Side-chain edits in an antibody Fv modelled against a Thalassotalea antitoxin domain

The target was an antitoxin Xre/MbcA/ParS-like toxin-binding domain-containing protein from Thalassotalea, possibly represented here by a single domain.

Target sequence: MKNDDLATILARHPKIHSSLLEVFKKEDVALRWLKSPRIQLGNKAPIDVLADDESAVEDLLYRIKTGDFS

Starting Fv sequence: VH: QVHLEESGGGLVKPGGSLRLSCVASGFTFSDYHMSWIRQAPGKGLEWLSYINGDGTTISNADSMKGRFTISRDNARSSLYLQVHSLRVEDTAVYYCARVLDLLPDGYITIVHWGQGTLVTVSS VL: QSALTQPPSASGTPGQRVTISCSGSSSNIDDDGGHWYQQLPGTAPKLLIYSDSLRASGVPDRFSGSRSGTSASLAISGLRSEDEADYYCAASDGSENTAVFGTGTKVTVL

Co-folded model of the target and the binder:
């Protein structure tokens, strides 16, 4: 998975793909977000959670869109 | 509730030094990146420094010119700014700030600010 | 990089729309987006807008942000007396873990 592009990583997750580009505008920024551990995901990166818990990643993106920083 | 409490400001002569402290509560301090921002009286905001959660990544504004050092003590939930060789233009309120963790790494967006501690540099 | 450029002041009467411009560069606003802070007199700043146009929770929708290239804009519609404050744009350089604030705009409600 090294150097995979966003379309390849999110081929089975089209809603997340569109949300990421809506929020972050640029693919390299979206990839950086996907690959970075998040405390809300138990210090796992979103990319490592997609197969098992897509809704957890969707929830984080919803929080970003709505300004929910609690 | 997230709370950030700065201290250590005061009156100091040019050439002097201070250690500013910020005690954090209401969150797991070591999970969050932190920043210092200052504001001179009647002037705008100036970003000074950034430190990541475990303290391994530090970035500083060019204006600090090696005179200011950010550090953290995660066991004490505390952020520090050591300021050396102080000049009159360093007179400002210094804010402790928690960096928003939901955005990509490297974004320095601040939701939670302390109330600031005043440093006055005067002969 | 030097501070982002903002007009030093803007004013309006209650109910009017006020806009504040912010000029940055390709290495900050264009890449990582712009964001905006409100500073009421005697208080610490408060986040209004991030990622160009997203509002922090609790910020009224009469505050809106936009960006075109290296320029950002904050609009305040339905201006109220409590909007009298200083407003700062800001941007990050994510590759360097650095940030920059704008020069600030004092909004006066007449």
């Amino acid at each position: 998975m090294k150097n995979d592009d966003l379309a390849t990583i999110l081929a089975r997750h089209p809603k997340i793909h569109s949300s990421l580009l809506e929020v972050f505008k640029k693919e390299d920024v979206a990839l950086r977000w996907l690959k970075s551990p998040r405390i809300q995901l138990g210090n796992k990166a979103p990319i490592d959670v997609l197969a098992d818990d897509e809704s957890a990643v969707e929830d984080l993106l919803y929080r970003i869109k709505t300004g929910d920083f609690s | 509730q997230v709370h950030l409490e700065e201290s250590g400001g005061g009156l100091v002569k040019p050439g002097g030094s201070l250690r500013l402290s910020c005690v954090a509560s209401g969150f797991t301090f070591s999970d969050y990146h932190m920043s210092w921002i200052r504001q001179a009286p009647g002037k705008g905001l100036e970003w000074l420094s950034y430190i990541n959660g475990d303290g391994t990544t530090i970035s500083n504004a060019d204006s600090m010119k090696g005179r200011f050092t950010i550090s953290r003590d995660n066991a004490r939930s505390s952020l520090y700014l050591q300021v050396h060789s102080l000049r009159v233009e360093d007179t400002a309120v210094y804010y402790c700030a928690r960096v928003l963790d939901l955005l990509p790494d490297g974004y320095i967006t601040i939701v939670h600010w302390g109330q600031g501690t005043l440093v006055t540099v005067s002969s | 990089q030097s501070a982002l450029t903002q007009p030093p002041s803007a004013s309006g009467t209650p109910g009017q729309r006020v806009t504040i411009s912010c000029s940055g560069s390709s290495s900050n606003i264009d890449d990582d987006g712009g964001h905006w802070y409100q500073q009421l007199p005697g208080t610490a700043p408060k986040l209004l807008i991030y990622s160009d146009s997203l509002r922090a929770s609790g910020v009224p929708d009469r505050f809106s942000g936009s960006r075109s290239g290296t320029s950002a804009s904050l609009a305040i519609s339905g201006l109220r007396s409590e909007d009298e404050a200083d407003y700062y744009c800001a941007a990050s350089d994510g590759s360097e873990n650095t940030a920059v604030f704008g020069t600030g705009t004092k909004v006066t409600v007449l």

The site combined helical residues, including V23, F24, V29, R32, W33, R63, I64 and K65, with loops carrying K25, K26, R38 to Q40 and G67 to S70. Binder residues are prefixed H: (heavy) or L: (light) and numbered sequentially along each chain; target residues have no prefix. All structures and binding outcomes were computed, not measured. Each variant was built on and compared with the working design, the best so far.

For H:L100V/L:A99L, the predicted verdict was weaker binding. In CDR-H3, valine still lay against F69, as leucine had, while L:99 in CDR-L3 made no stable contact in either form. Nearby, H:D101 lost its hydrogen bond to Q40, and H:L102 lost its backbone bond to W33 and its contact with R63. The shorter, β-branched valine may have unsettled the loop, although the edits were not separated.

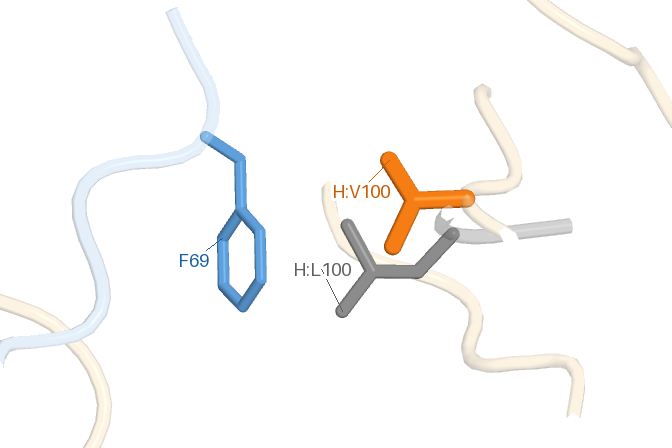
H:L100V is shown beside F69, with the old side chain gray, the new one orange and target residues blue. In every panel, a dashed line is a polar contact in that particular model; only those that persist from model to model count as bonds in the text.

With H:D101Q/L:G94S, the binder was expected to bind less tightly. The CDR-H3 aspartate had rested on I39 and hydrogen-bonded to Q40; glutamine kept only the backbone bond to R38. L:94 in CDR-L3 lost a glancing contact with R32. The pose shifted, and the backbone bonds from H:L102 to W33 and H:L103 to R38 disappeared, suggesting that the shorter aspartate helped seat the loop.

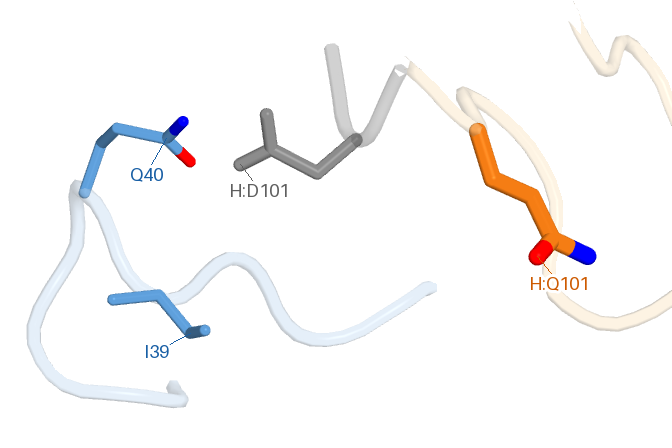
H:D101Q is shown with I39 and Q40.

The L:L54G variant was predicted to bind the target far worse. This CDR-L2 leucine had covered I64 and K65, whereas glycine only grazed K25. Removing the side chain probably left a nonpolar patch exposed and may also have made the loop more flexible.

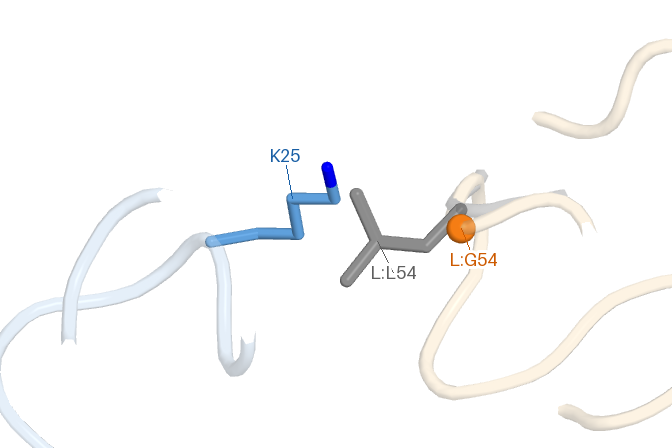
L:L54G is shown near K25, with the old binder laid onto the new pose.

For modelled binding, L:S51Y was neutral. The CDR-L2 serine had scarcely reached V23 and K25, while tyrosine lay against V23 and F24 and hydrogen-bonded to the F24 backbone. However, H:P104 lost contact with V29, and L:R67 approached the like-charged K26. These costs may have offset the gains.

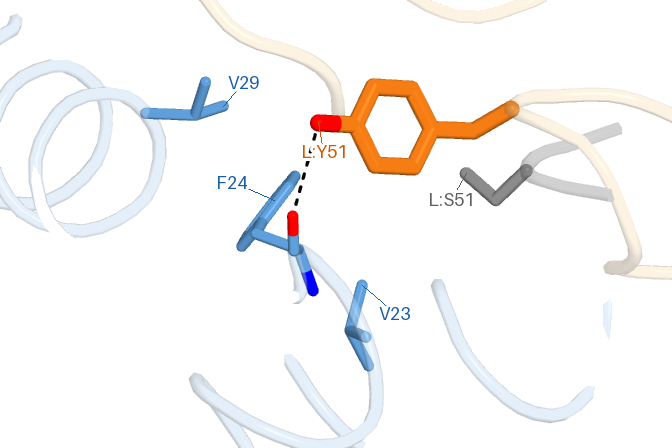
L:S51Y is shown with V23, F24 and V29.

The predicted affinity of H:L100F/H:P104A was maintained. Within CDR-H3, phenylalanine reached I64 as well as F69, but alanine retained only W33 of the proline's contacts with F24, V29 and W33. H:L103 moved against F24, and L:S57 lost its backbone bond to G67. Added nonpolar contact may have compensated for the smaller residue.

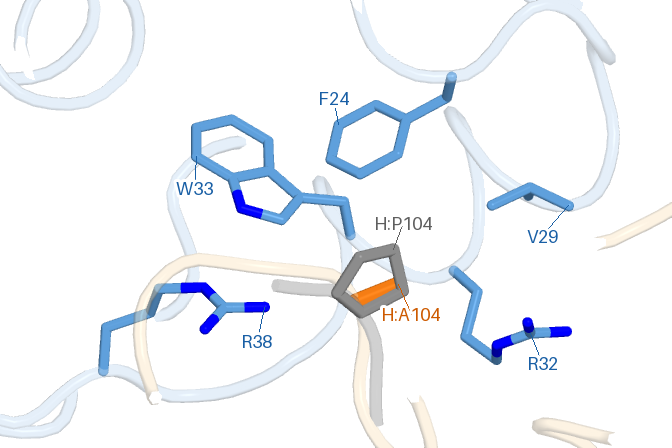
H:P104A is shown with F24, V29, R32, W33 and R38.

The computed verdict on L:L54V was much weaker binding. Valine retained the leucine's contact with K65 but no longer met I64. Together with the glycine result, this suggested that hydrophobicity alone was insufficient and that this CDR-L2 position needed reach.

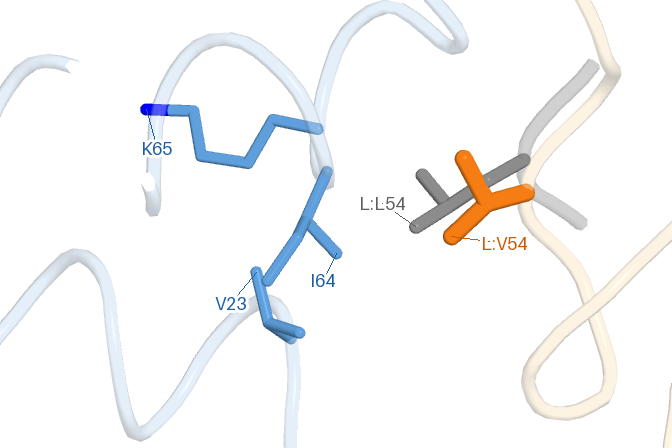
L:L54V is shown with V23, I64 and K65.

With H:D31G/H:L100V, looser binding was expected. Glycine in CDR-H1 gave up most of the aspartate's contact with I39, while valine again kept F69. The bond from H:D101 to Q40 was lost in both variants containing H:L100V, pointing to the valine as a possible shared cause, although it was never tested alone.

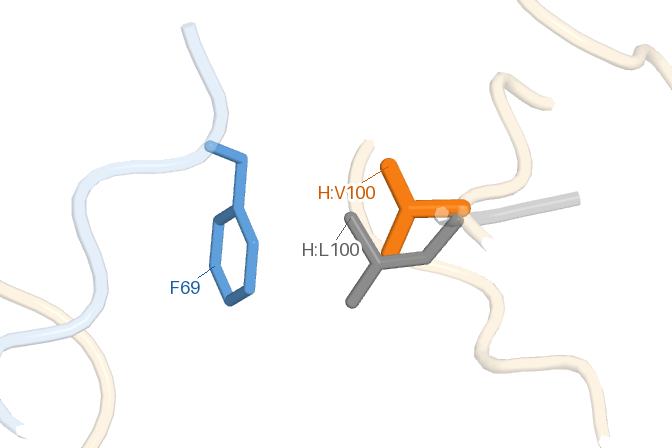
H:L100V is shown with F69.

The L:D32S variant was predicted to bind the target better. The CDR-L1 aspartate had only brushed V29 and R32, and serine made no lasting contact. Its neighbor L:D31, however, formed a salt bridge with R32, and H:Y107 gained a hydrogen bond to the same arginine. Removing one of several adjacent carboxylates may have let the surrounding groups engage R32 more favorably. This variant became the working design.

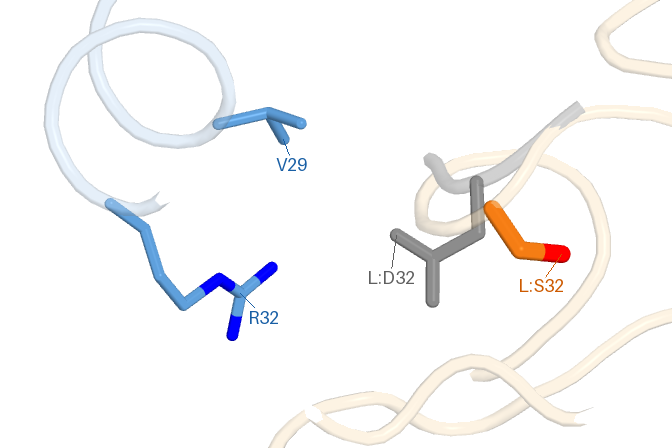
L:D32S is shown with V29 and R32.

For predicted binding, H:D101I/H:L102S was detrimental. Both CDR-H3 positions kept their backbone bonds, to R38 and W33 respectively. Isoleucine still met I39 but could not hydrogen-bond to Q40 through its side chain. Serine retained I64 but lost the leucine's contacts with R63 and F69, probably leaving a largely nonpolar space underfilled. Either edit could have been responsible.

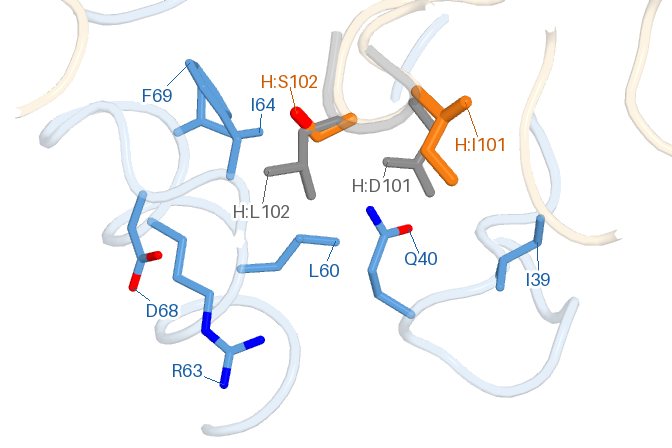
H:D101I/H:L102S is shown with I39, Q40, L60, R63, I64, D68 and F69.

The modelled affinity of H:D105A/H:Y107M was essentially unchanged. In the working design, these CDR-H3 residues had supplied a salt bridge from H:D105 to R38, and contact with V29 and a hydrogen bond to R32 from H:Y107. Both replacements made only marginal contacts. The contacts did not explain this tolerance, though exposed polar interactions often add little because water competes for them.

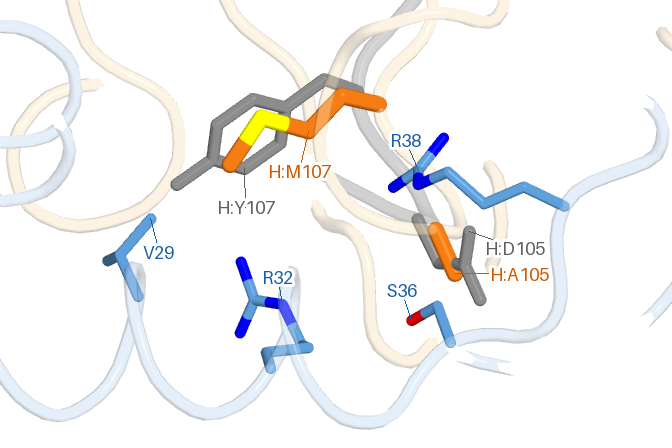
H:D105A/H:Y107M is shown with V29, R32, S36 and R38.

For H:G106D, the prediction was weaker binding. The CDR-H3 glycine had made no stable contact, and aspartate added a salt bridge to R32. Meanwhile, H:Y107 lost its bond to R32, and H:Y32 and H:D101 left I39. Similar losses had just been tolerated, so the cost may instead have come from restricting the glycine's backbone or crowding negative charge around R32.

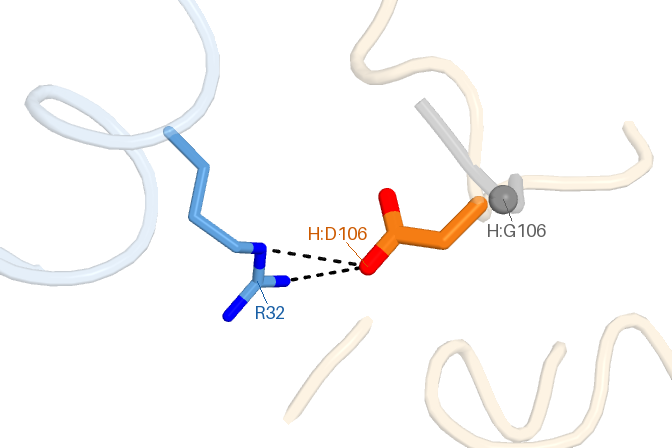
H:G106D is shown with R32.

With H:Y107F/H:V111I, the binder was expected to bind about as tightly as before. In CDR-H3, phenylalanine preserved the tyrosine's contact with V29 but lacked the hydroxyl that bonded to R32, and isoleucine met F69 as valine had. The bond from H:Y107 again appeared dispensable, making it a less likely source of the earlier gain from L:D32S.

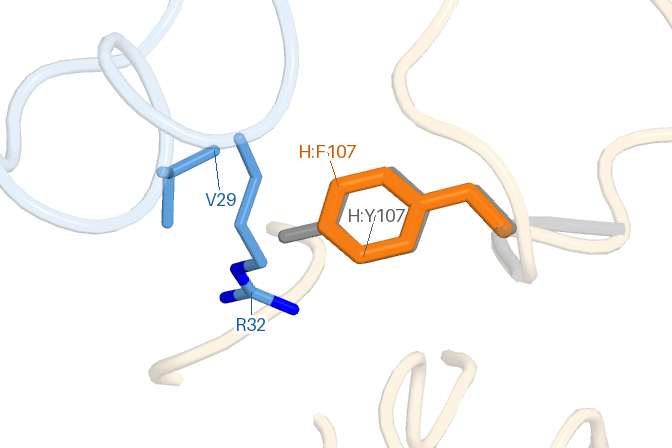
H:Y107F is shown with V29 and R32.

The H:N52T/H:L102Y/L:L54F variant was predicted to bind better. H:52 in CDR-H2 had no stable contact before or after. Tyrosine at H:102 kept the leucine's backbone bond to W33 and its contacts with R63, I64 and F69, and extended to Q40 and L60. At L:54, leucine had by then been lying against V23 and I64, whereas phenylalanine met E22, V23 and K65, so I64 contact was evidently not essential there. L:D52 gained a salt bridge to K25, while H:V111 drew away from F69. The larger rings plausibly covered the site more fully, but no edit could be credited individually. All three were carried forward.

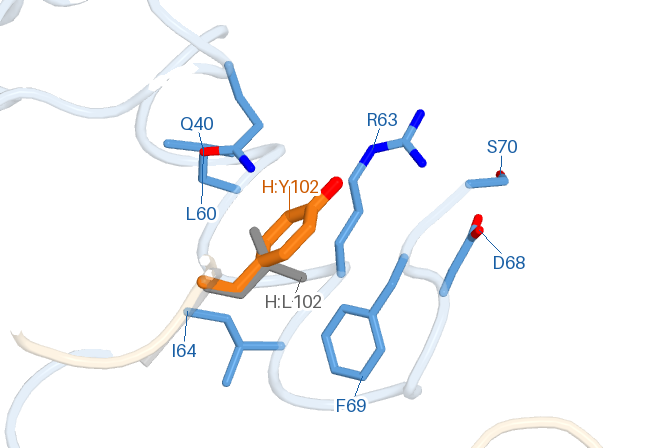
H:L102Y is shown with Q40, L60, R63, I64, D68, F69 and S70.

For computed binding, H:V111L/L:S51L was beneficial. Leucine at H:111 restored the F69 contact that valine had nearly lost, and leucine at L:51 rested on F24, where serine had only skimmed V23 and K25. L:D30 gained a backbone bond to K26, while the contact of H:Y107 with V29 and the salt bridge from L:D52 to K25 were lost. Both leucines met aromatic rings, a plausible source of the gain. Their shares remained unresolved, particularly as H:V111I and L:S51Y had appeared in neutral variants of earlier designs. The pair entered the working design.

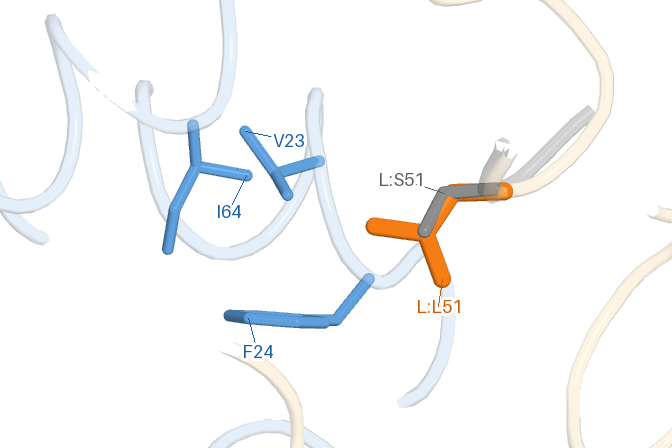
L:S51L is shown with V23, F24 and I64.

The predicted affinity of L:D30E held steady. The CDR-L1 aspartate had made a backbone hydrogen bond with K26, whereas the longer glutamate made only slight contact, and L:F54 regained contact with E22. The bond appeared to matter little, and the edit was not kept.

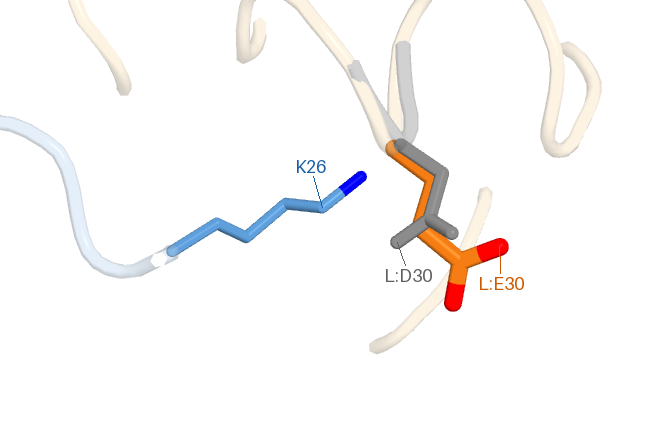
L:D30E is shown with K26.

The best design overall combined H:N52T/H:L102Y/H:V111L with L:D32S/L:S51L/L:L54F. It was predicted to bind far better than the starting Fv, with a confidently modelled interface.

Final Fv sequence: VH: QVHLEESGGGLVKPGGSLRLSCVASGFTFSDYHMSWIRQAPGKGLEWLSYITGDGTTISNADSMKGRFTISRDNARSSLYLQVHSLRVEDTAVYYCARVLDYLPDGYITILHWGQGTLVTVSS VL: QSALTQPPSASGTPGQRVTISCSGSSSNIDDSGGHWYQQLPGTAPKLLIYLDSFRASGVPDRFSGSRSGTSASLAISGLRSEDEADYYCAASDGSENTAVFGTGTKVTVL

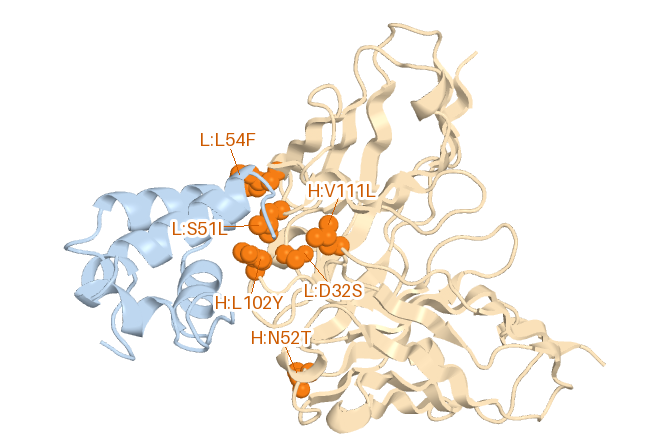
The final complex is shown with the target pale blue, the binder pale orange and side chains that differ from the start as orange spheres.

Overall, the predictions favored broad nonpolar coverage around a CDR-H3 held by backbone bonds to W33 and R38. The preferred arrangement placed tyrosine at H:102 among Q40, L60, R63, I64 and F69, where it also bonded to the S70 backbone, with leucines at H:100 and H:111 against F69. Aspartate at H:101 met both I39 and Q40. On the light chain, the favored designs had a large hydrophobic residue at L:54 over V23 and K65, leucine at L:51 against F24, and small, neutral serine at L:32 beside the salt bridge from L:D31 to R32. The framework residue L:Y50 also contacted I64, G67 and F69 but was never varied, while H:105, H:107 and L:30 tolerated the replacements tried.

The predictions most clearly disfavored shortening L:54 to valine or glycine, and also argued against aspartate at H:106 despite its new salt bridge. With less certainty, because the edits came in pairs, they disfavored valine at H:100, glutamine or isoleucine at H:101 and serine at H:102.